# Designing a nanobody against a predicted peroxiredoxin

Target, a predicted peroxiredoxin from Hyphomicrobiales: MHFAISATYGPTDPTRAMLPFIFATSAVQSGDSVTLMLFADAVFTAIEGVGAKLVPVGPPNRYEEIAAHPNVTLMVCKPCVEARGLAASALDKRVKLAGMNEFHAAAKQPDSRVVNF

Starting nanobody: QVQLQESGGGLVQAGGSLRLSCAASGHVPALNKVGWFRQAPGKEREFVGAINLDSGSTSYADSVKDRFTISRDNAKNTVYLEMNNLKPEDTAVYYCAAGRDYDKDLSDEENVDYWGQGTQVTVSS

Predicted complex (target, then binder):
Amino acid sequence: MHFAISATYGPTDPTRAMLPFIFATSAVQSGDSVTLMLFADAVFTAIEGVGAKLVPVGPPNRYEEIAAHPNVTLMVCKPCVEARGLAASALDKRVKLAGMNEFHAAAKQPDSRVVNF
Amino acid sequence: QVQLQESGGGLVQAGGSLRLSCAASGHVPALNKVGWFRQAPGKEREFVGAINLDSGSTSYADSVKDRFTISRDNAKNTVYLEMNNLKPEDTAVYYCAAGRDYDKDLSDEENVDYWGQGTQVTVSS
């Protein structure tokens, strides 16, 4: 099964920022594949060195595990990155720069489920 | 990171065919596009063609249109360049190139995030 996960919370809310990564962990441990799209302020989590340093209240930090996982496509919304003044060179090198069409294509796969955070 | 390894180069007579392979390893999910450039002796490196890994759409330089075809095997993380009706002017080092940005056209080599080492293709008359 494939999960298309959207995320909108960034590092100013580290618990909510981490929840999509926690869901992705459960998915890949069950043998599923994941597309995780970071929209809006969630793009800040993908700045090099930032996601791994989040301190959520309750859940563990799963950023590195998910960003490196071969069955996870970690997308960042390029228009969101540009609107926030971030250079692509400042982002984790493991991310794919993408737009809504790329997320829509992932969500549309025959065996896909959509989860929004 | 991502590593790209070309194979399949060699010597071929004019009018012949050759298939190049580009095998990607490392963090392959980050790639949006894979393509090919070539550099003939004494010339600047030029775009040959590319495939968008999300849509499957292909694009080609005018000089190779209708003779070259790009395809992929997602199970092997490999992109192919099928070259038909080869001409002496196709003699070059062929480089695999990849990008991770959906909004950047690989035809501009400044948009390439990863390069292969190159493979020689020689077309004899």

The site centres on the target's K96–A98 strand, the neighbouring loops around P70 and R94, and helix residues K78, P79 and E102. Numbering runs sequentially along each chain, with no antibody scheme. All structures and binding effects here are computed rather than measured, so they may be mistaken. Each variant is made from, and compared with, the best so far: the working design. Mutations always refer to the binder.

## CDR3 and the central strand

Q: Binder N32 grazes target K96, R100 hydrogen-bonds to the backbone of target D92 and V95, and Y102 lies against target K78, L97–G99 and E102. What does N32Y/R100K/Y102L do?

A: It is expected to reduce affinity sharply, and no reliable pose emerges. Lysine may be unable to reproduce arginine's spread of hydrogen bonds, though any of the three mutations could be responsible.

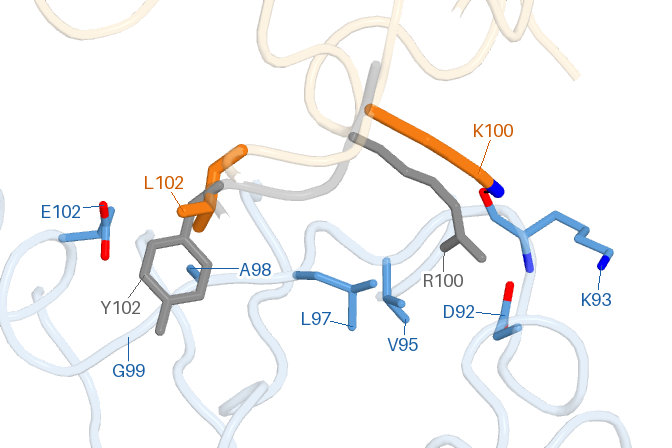
R100K and Y102L near target D92, V95 and L97, with old side chains gray, new ones orange and target residues blue. These views use one predicted model apiece and draw its polar contacts as dashes; the discussion ignores those that don't recur across predictions.

Q: Binder D105 and E110 make no lasting target contact. Does D105E/E110K matter?

A: Affinity is expected to stay about the same. The new side chains also stay clear of the target, which probably explains why even a charge reversal is tolerated.

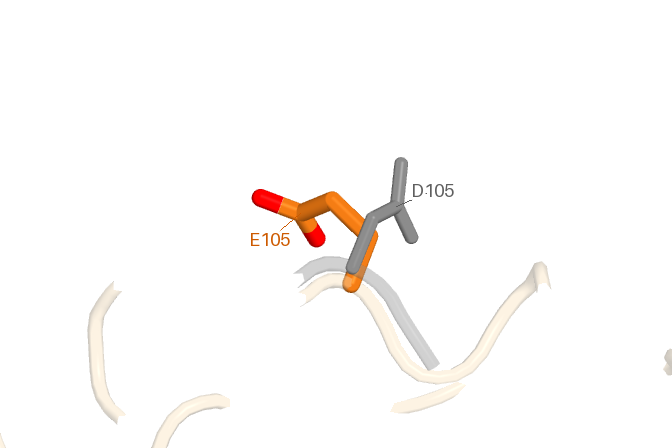
D105E, with no target residue close enough to draw.

Q: Binder A30 rests on target R94, R100 bonds to the target backbone, and D103 forms a salt bridge with target K78. What about A30G/R100L/D103S?

A: Expect a large reduction in affinity. The model cannot place this variant with confidence, perhaps because it gives up a methyl group, hydrogen-bond donors and a charge all at once.

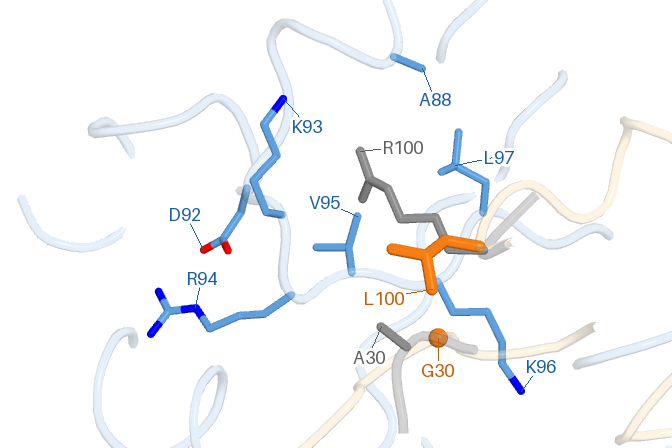
R100L and A30G overlaid on the earlier pose, near target D92, R94 and V95.

Q: Binder Y102 covers target L97–G99, while Y114 only brushes target K93. How does Y102W/Y114R fare?

A: It is expected to reduce affinity greatly, leaving the pose uncertain. Tryptophan may be too bulky, or arginine may repel target K93.

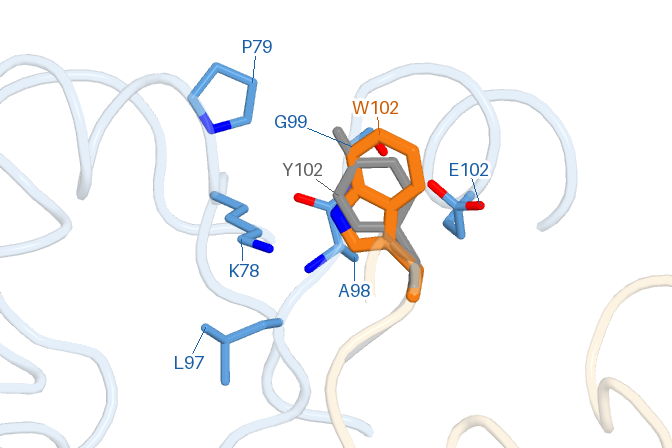
Y102W near target K78, A98 and E102.

## Around target K96 and K78

Q: Binder N32 hardly reaches target K96, and D101 pairs with target K78 while touching L97. What follows from N32A/D101E?

A: This pair is expected to enhance affinity and becomes the working design. Binder A32 now packs against target K96, and E101 keeps the salt bridge. A small nonpolar group may suit lysine's hydrocarbon stem, but neither mutation is tested alone.

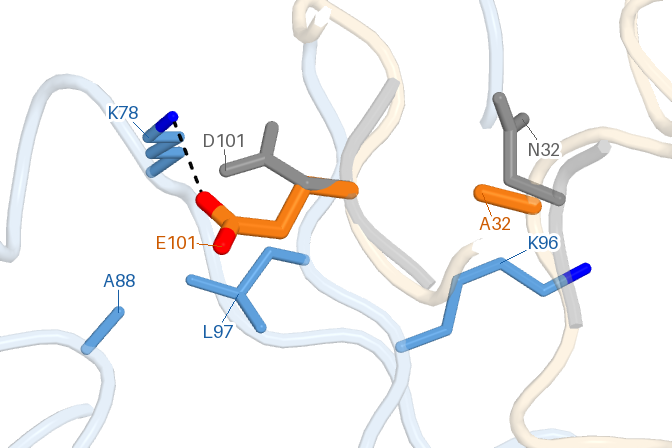
D101E and N32A near target K78, K96 and L97.

Q: Binder L31 hydrogen-bonds through its backbone to target K96, and D54 in CDR2 forms a salt bridge with that lysine. What happens with L31I/D54E?

A: Conservative as they look, these mutations are expected to reduce affinity steeply, with no dependable pose. Isoleucine's branching could disturb the backbone, or glutamate could overreach the lysine.

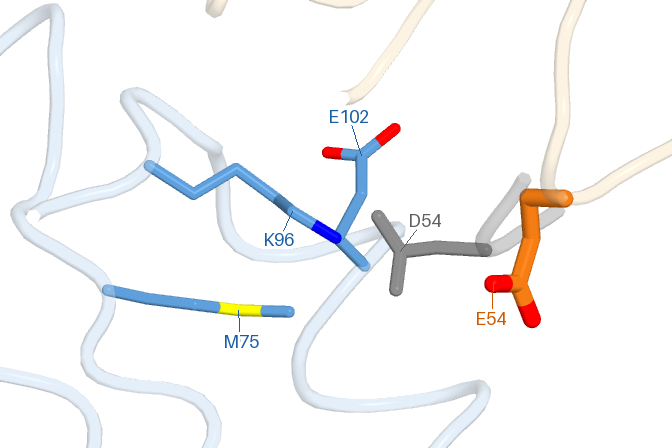
D54E near target M75, K96 and E102.

## Where CDR1 and CDR3 meet the target backbone

Q: Binder P29 sits on target P70, V72 and T73, and Y102 lies along target L97–G99. What is the effect of P29N/Y102E?

A: The variant is expected to enhance affinity, so both mutations carry forward. Binder N29 hydrogen-bonds to the backbone of target P70 and V72, as proline cannot. That may outweigh the loss of binder H27's backbone bonds and the new glutamate's closeness to target E102. The backbone at binder 102 stays bonded to target L97.

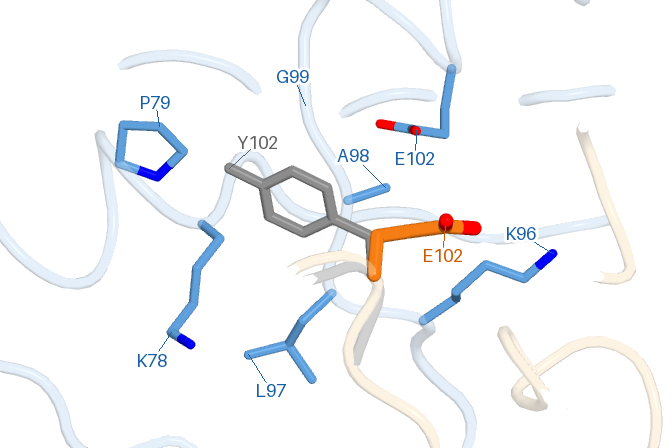
Y102E near target L97, A98 and E102.

Q: Binder A30 touches target R94, D54 pairs with target K96, and R100 bonds to the backbone of target A88, D92, K93 and V95. What does A30P/D54N/R100K bring?

A: A severe reduction in affinity is expected, and the pose is unresolved. Proline constrains the loop, asparagine lacks the charge, and lysine offers fewer hydrogen bonds; any could contribute.

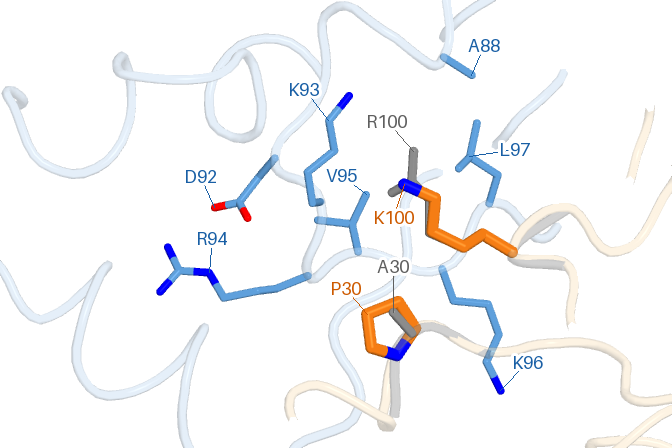
R100K and A30P overlaid on the earlier pose, near target D92, R94 and V95.

Q: Binder A30 lies against target R94, and K104 sits near the like-charged target K78. How about A30I/K104W?

A: This is expected to reduce affinity heavily, with no convincing pose. Added bulk at either position may cost more than removing the repulsion gains.

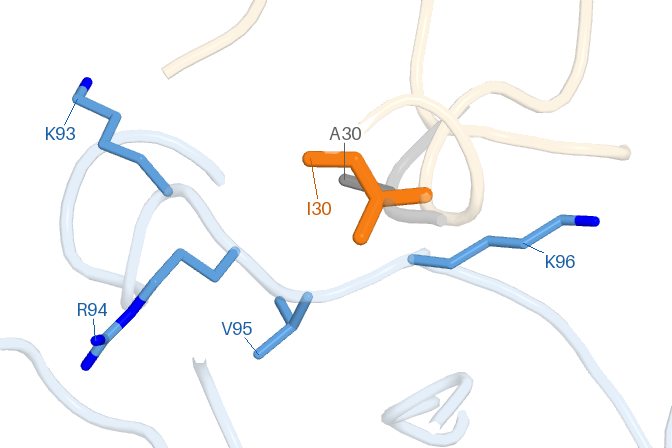
A30I near target K93, R94 and K96.

## CDR3 beside the target helices

Q: Binder E102 is close to target E102, and binder K104 to target K78, both like-charge pairs. What does E102Y/K104E do?

A: It is expected to reduce affinity. Yet binder E104 gains a salt bridge with target K78, and the tyrosine packs against target K78 and G99. These contacts do not explain the result.

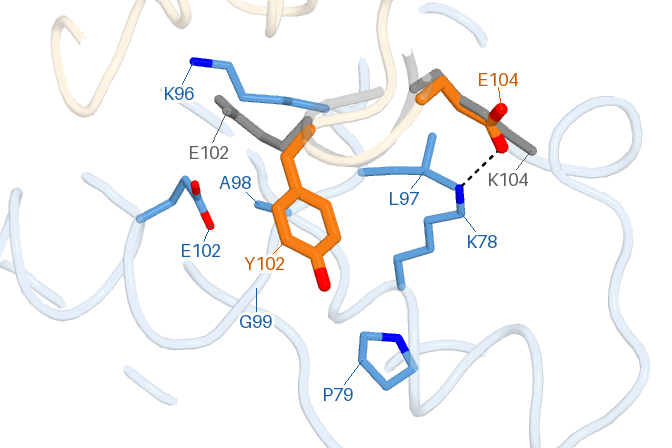
E102Y and K104E near target K78, G99 and E102.

Q: Binder A32 leans on target K96, and binder E102 on target A98. What comes of A32G/E102Y?

A: Affinity is expected to fall a long way, and no trustworthy pose remains. Since tyrosine at 102 allows a pose in other designs, suspicion falls on glycine, which removes packing and may loosen CDR1.

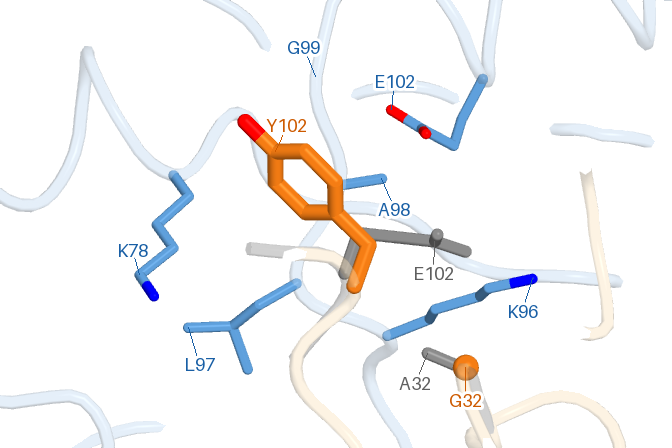
E102Y and A32G near target K96, A98 and E102.

Q: Binder E101 and D103 both pair with target K78, while binder E102 and D103 sit near target acids E102 and E82, respectively. What about E101D/E102T/D103F?

A: Together they are expected to enhance affinity, giving a new working design. Binder D101 keeps its salt bridge, T102 adds a hydrogen bond to the backbone of target L97, and F103 packs across target K78, P79, A98 and G99. Trading two repulsions and one salt bridge for this closer fit plausibly helps.

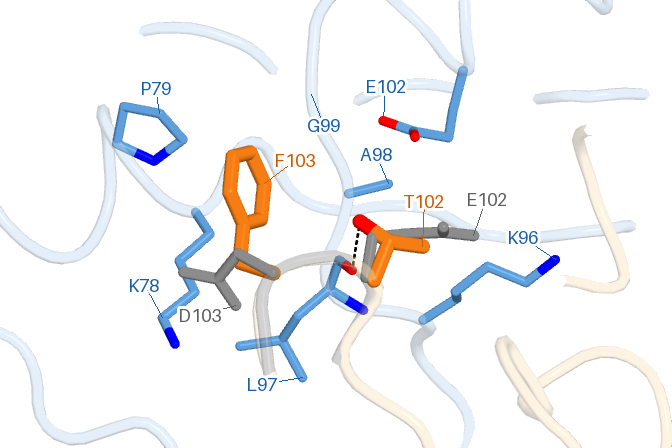
E102T and D103F near target K78, P79, L97 and A98.

## The flanks of the central strand

Q: Binder N29 bonds to target P70 and V72, L31 bonds to target K96, and Y114 skims target K93. How does N29S/L31G/Y114R do?

A: It is expected to reduce affinity drastically, and its placement is uncertain. Serine may fall short of asparagine's bonds, glycine may slacken the loop, or arginine may repel target K93.

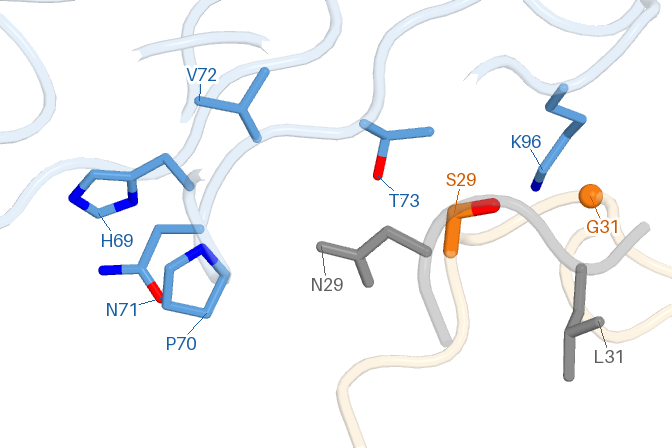
N29S and L31G overlaid on the earlier pose, near target P70, V72 and K96.

Q: Binder R100 bonds to the backbone of target K93 and V95, F103 covers target P79, and K104 neighbours target K78. What follows from R100Y/F103Y/K104W?

A: The expected reduction in affinity is large, without a credible pose. Every variant replacing R100 fares this way, suggesting that arginine is an anchor, although it is never changed alone.

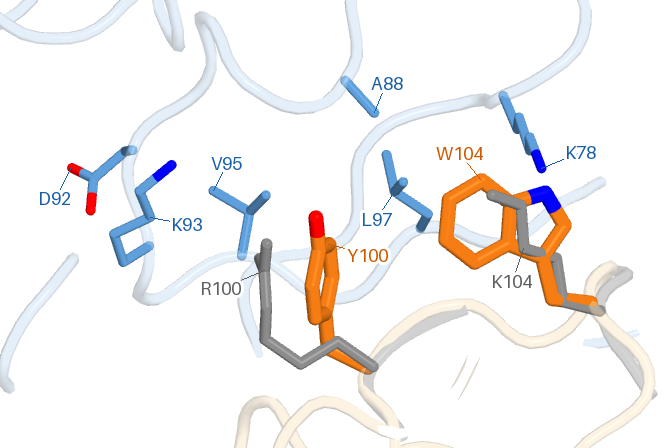
R100Y and K104W near target K78, K93 and V95.

Q: Binder D54 pairs with target K96, and D101 with target K78. What does D54I/D101E change?

A: Expect it to reduce affinity greatly. Binder I54 touches target E102 but loses the salt bridge, and binder T102 slips off target K96. Binder E101 keeps its bridge and appears in earlier working designs, so D54I is the likelier cause.

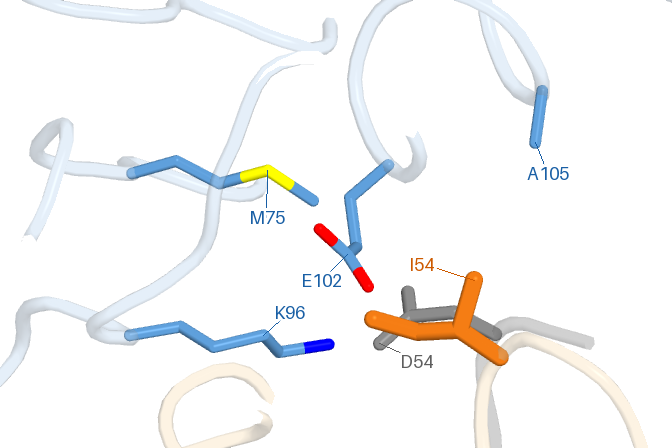
D54I near target M75, K96 and E102.

Q: Binder A30 contacts target R94, and K104 lies near target K78. What is the result of A30Q/K104Y?

A: This variant is expected to reduce affinity. Binder Q30 gains a bond to the backbone of target K93, but Y104 scarcely reaches target K78. Binder T102 loses contact with target K96 and D54 meets the like charge of target E102, which may outweigh the gain.

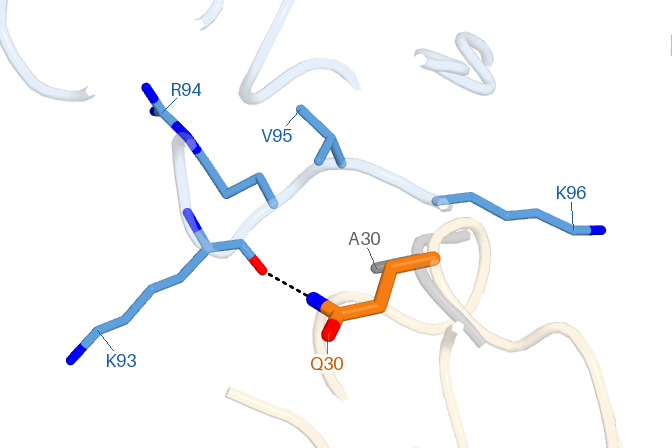
A30Q near target K93, R94 and K96.

## What this target wants

The best design carries P29N/N32A/Y102T/D103F. Its modelled interface is confident, and it is expected to enhance affinity greatly over the start.

Final nanobody: QVQLQESGGGLVQAGGSLRLSCAASGHVNALAKVGWFRQAPGKEREFVGAINLDSGSTSYADSVKDRFTISRDNAKNTVYLEMNNLKPEDTAVYYCAAGRDTFKDLSDEENVDYWGQGTQVTVSS

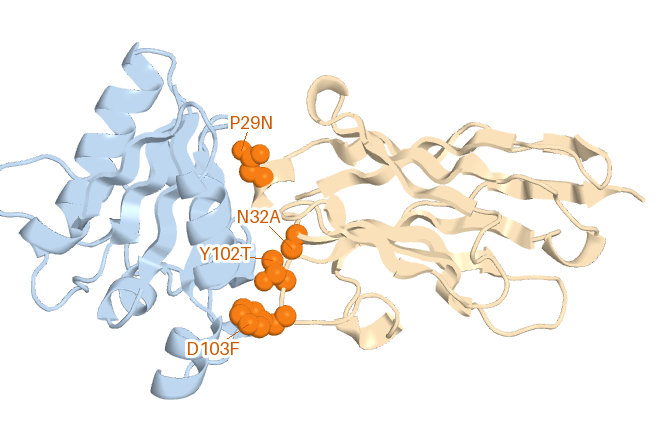
The final complex, target pale blue and binder pale orange, with side chains that differ from the start as orange spheres.

The predictions favor a binder that grips exposed target backbone: histidine at 27 for target A67 and R94, asparagine at 29 for P70 and V72, arginine at 100 for K93 and V95, and threonine at 102 for L97. They favor aspartate at 54 for target K96, an acid at 101 for target K78, and phenylalanine at 103 over target P79 and A98. In CDR1, small alanines at 30 and 32 flank leucine 31, whose backbone holds target K96.

They argue against replacing binder R100 or D54, putting glycine at 30–32, or adding bulk at 30 or 104. Because every variant combines mutations, these preferences remain inferences.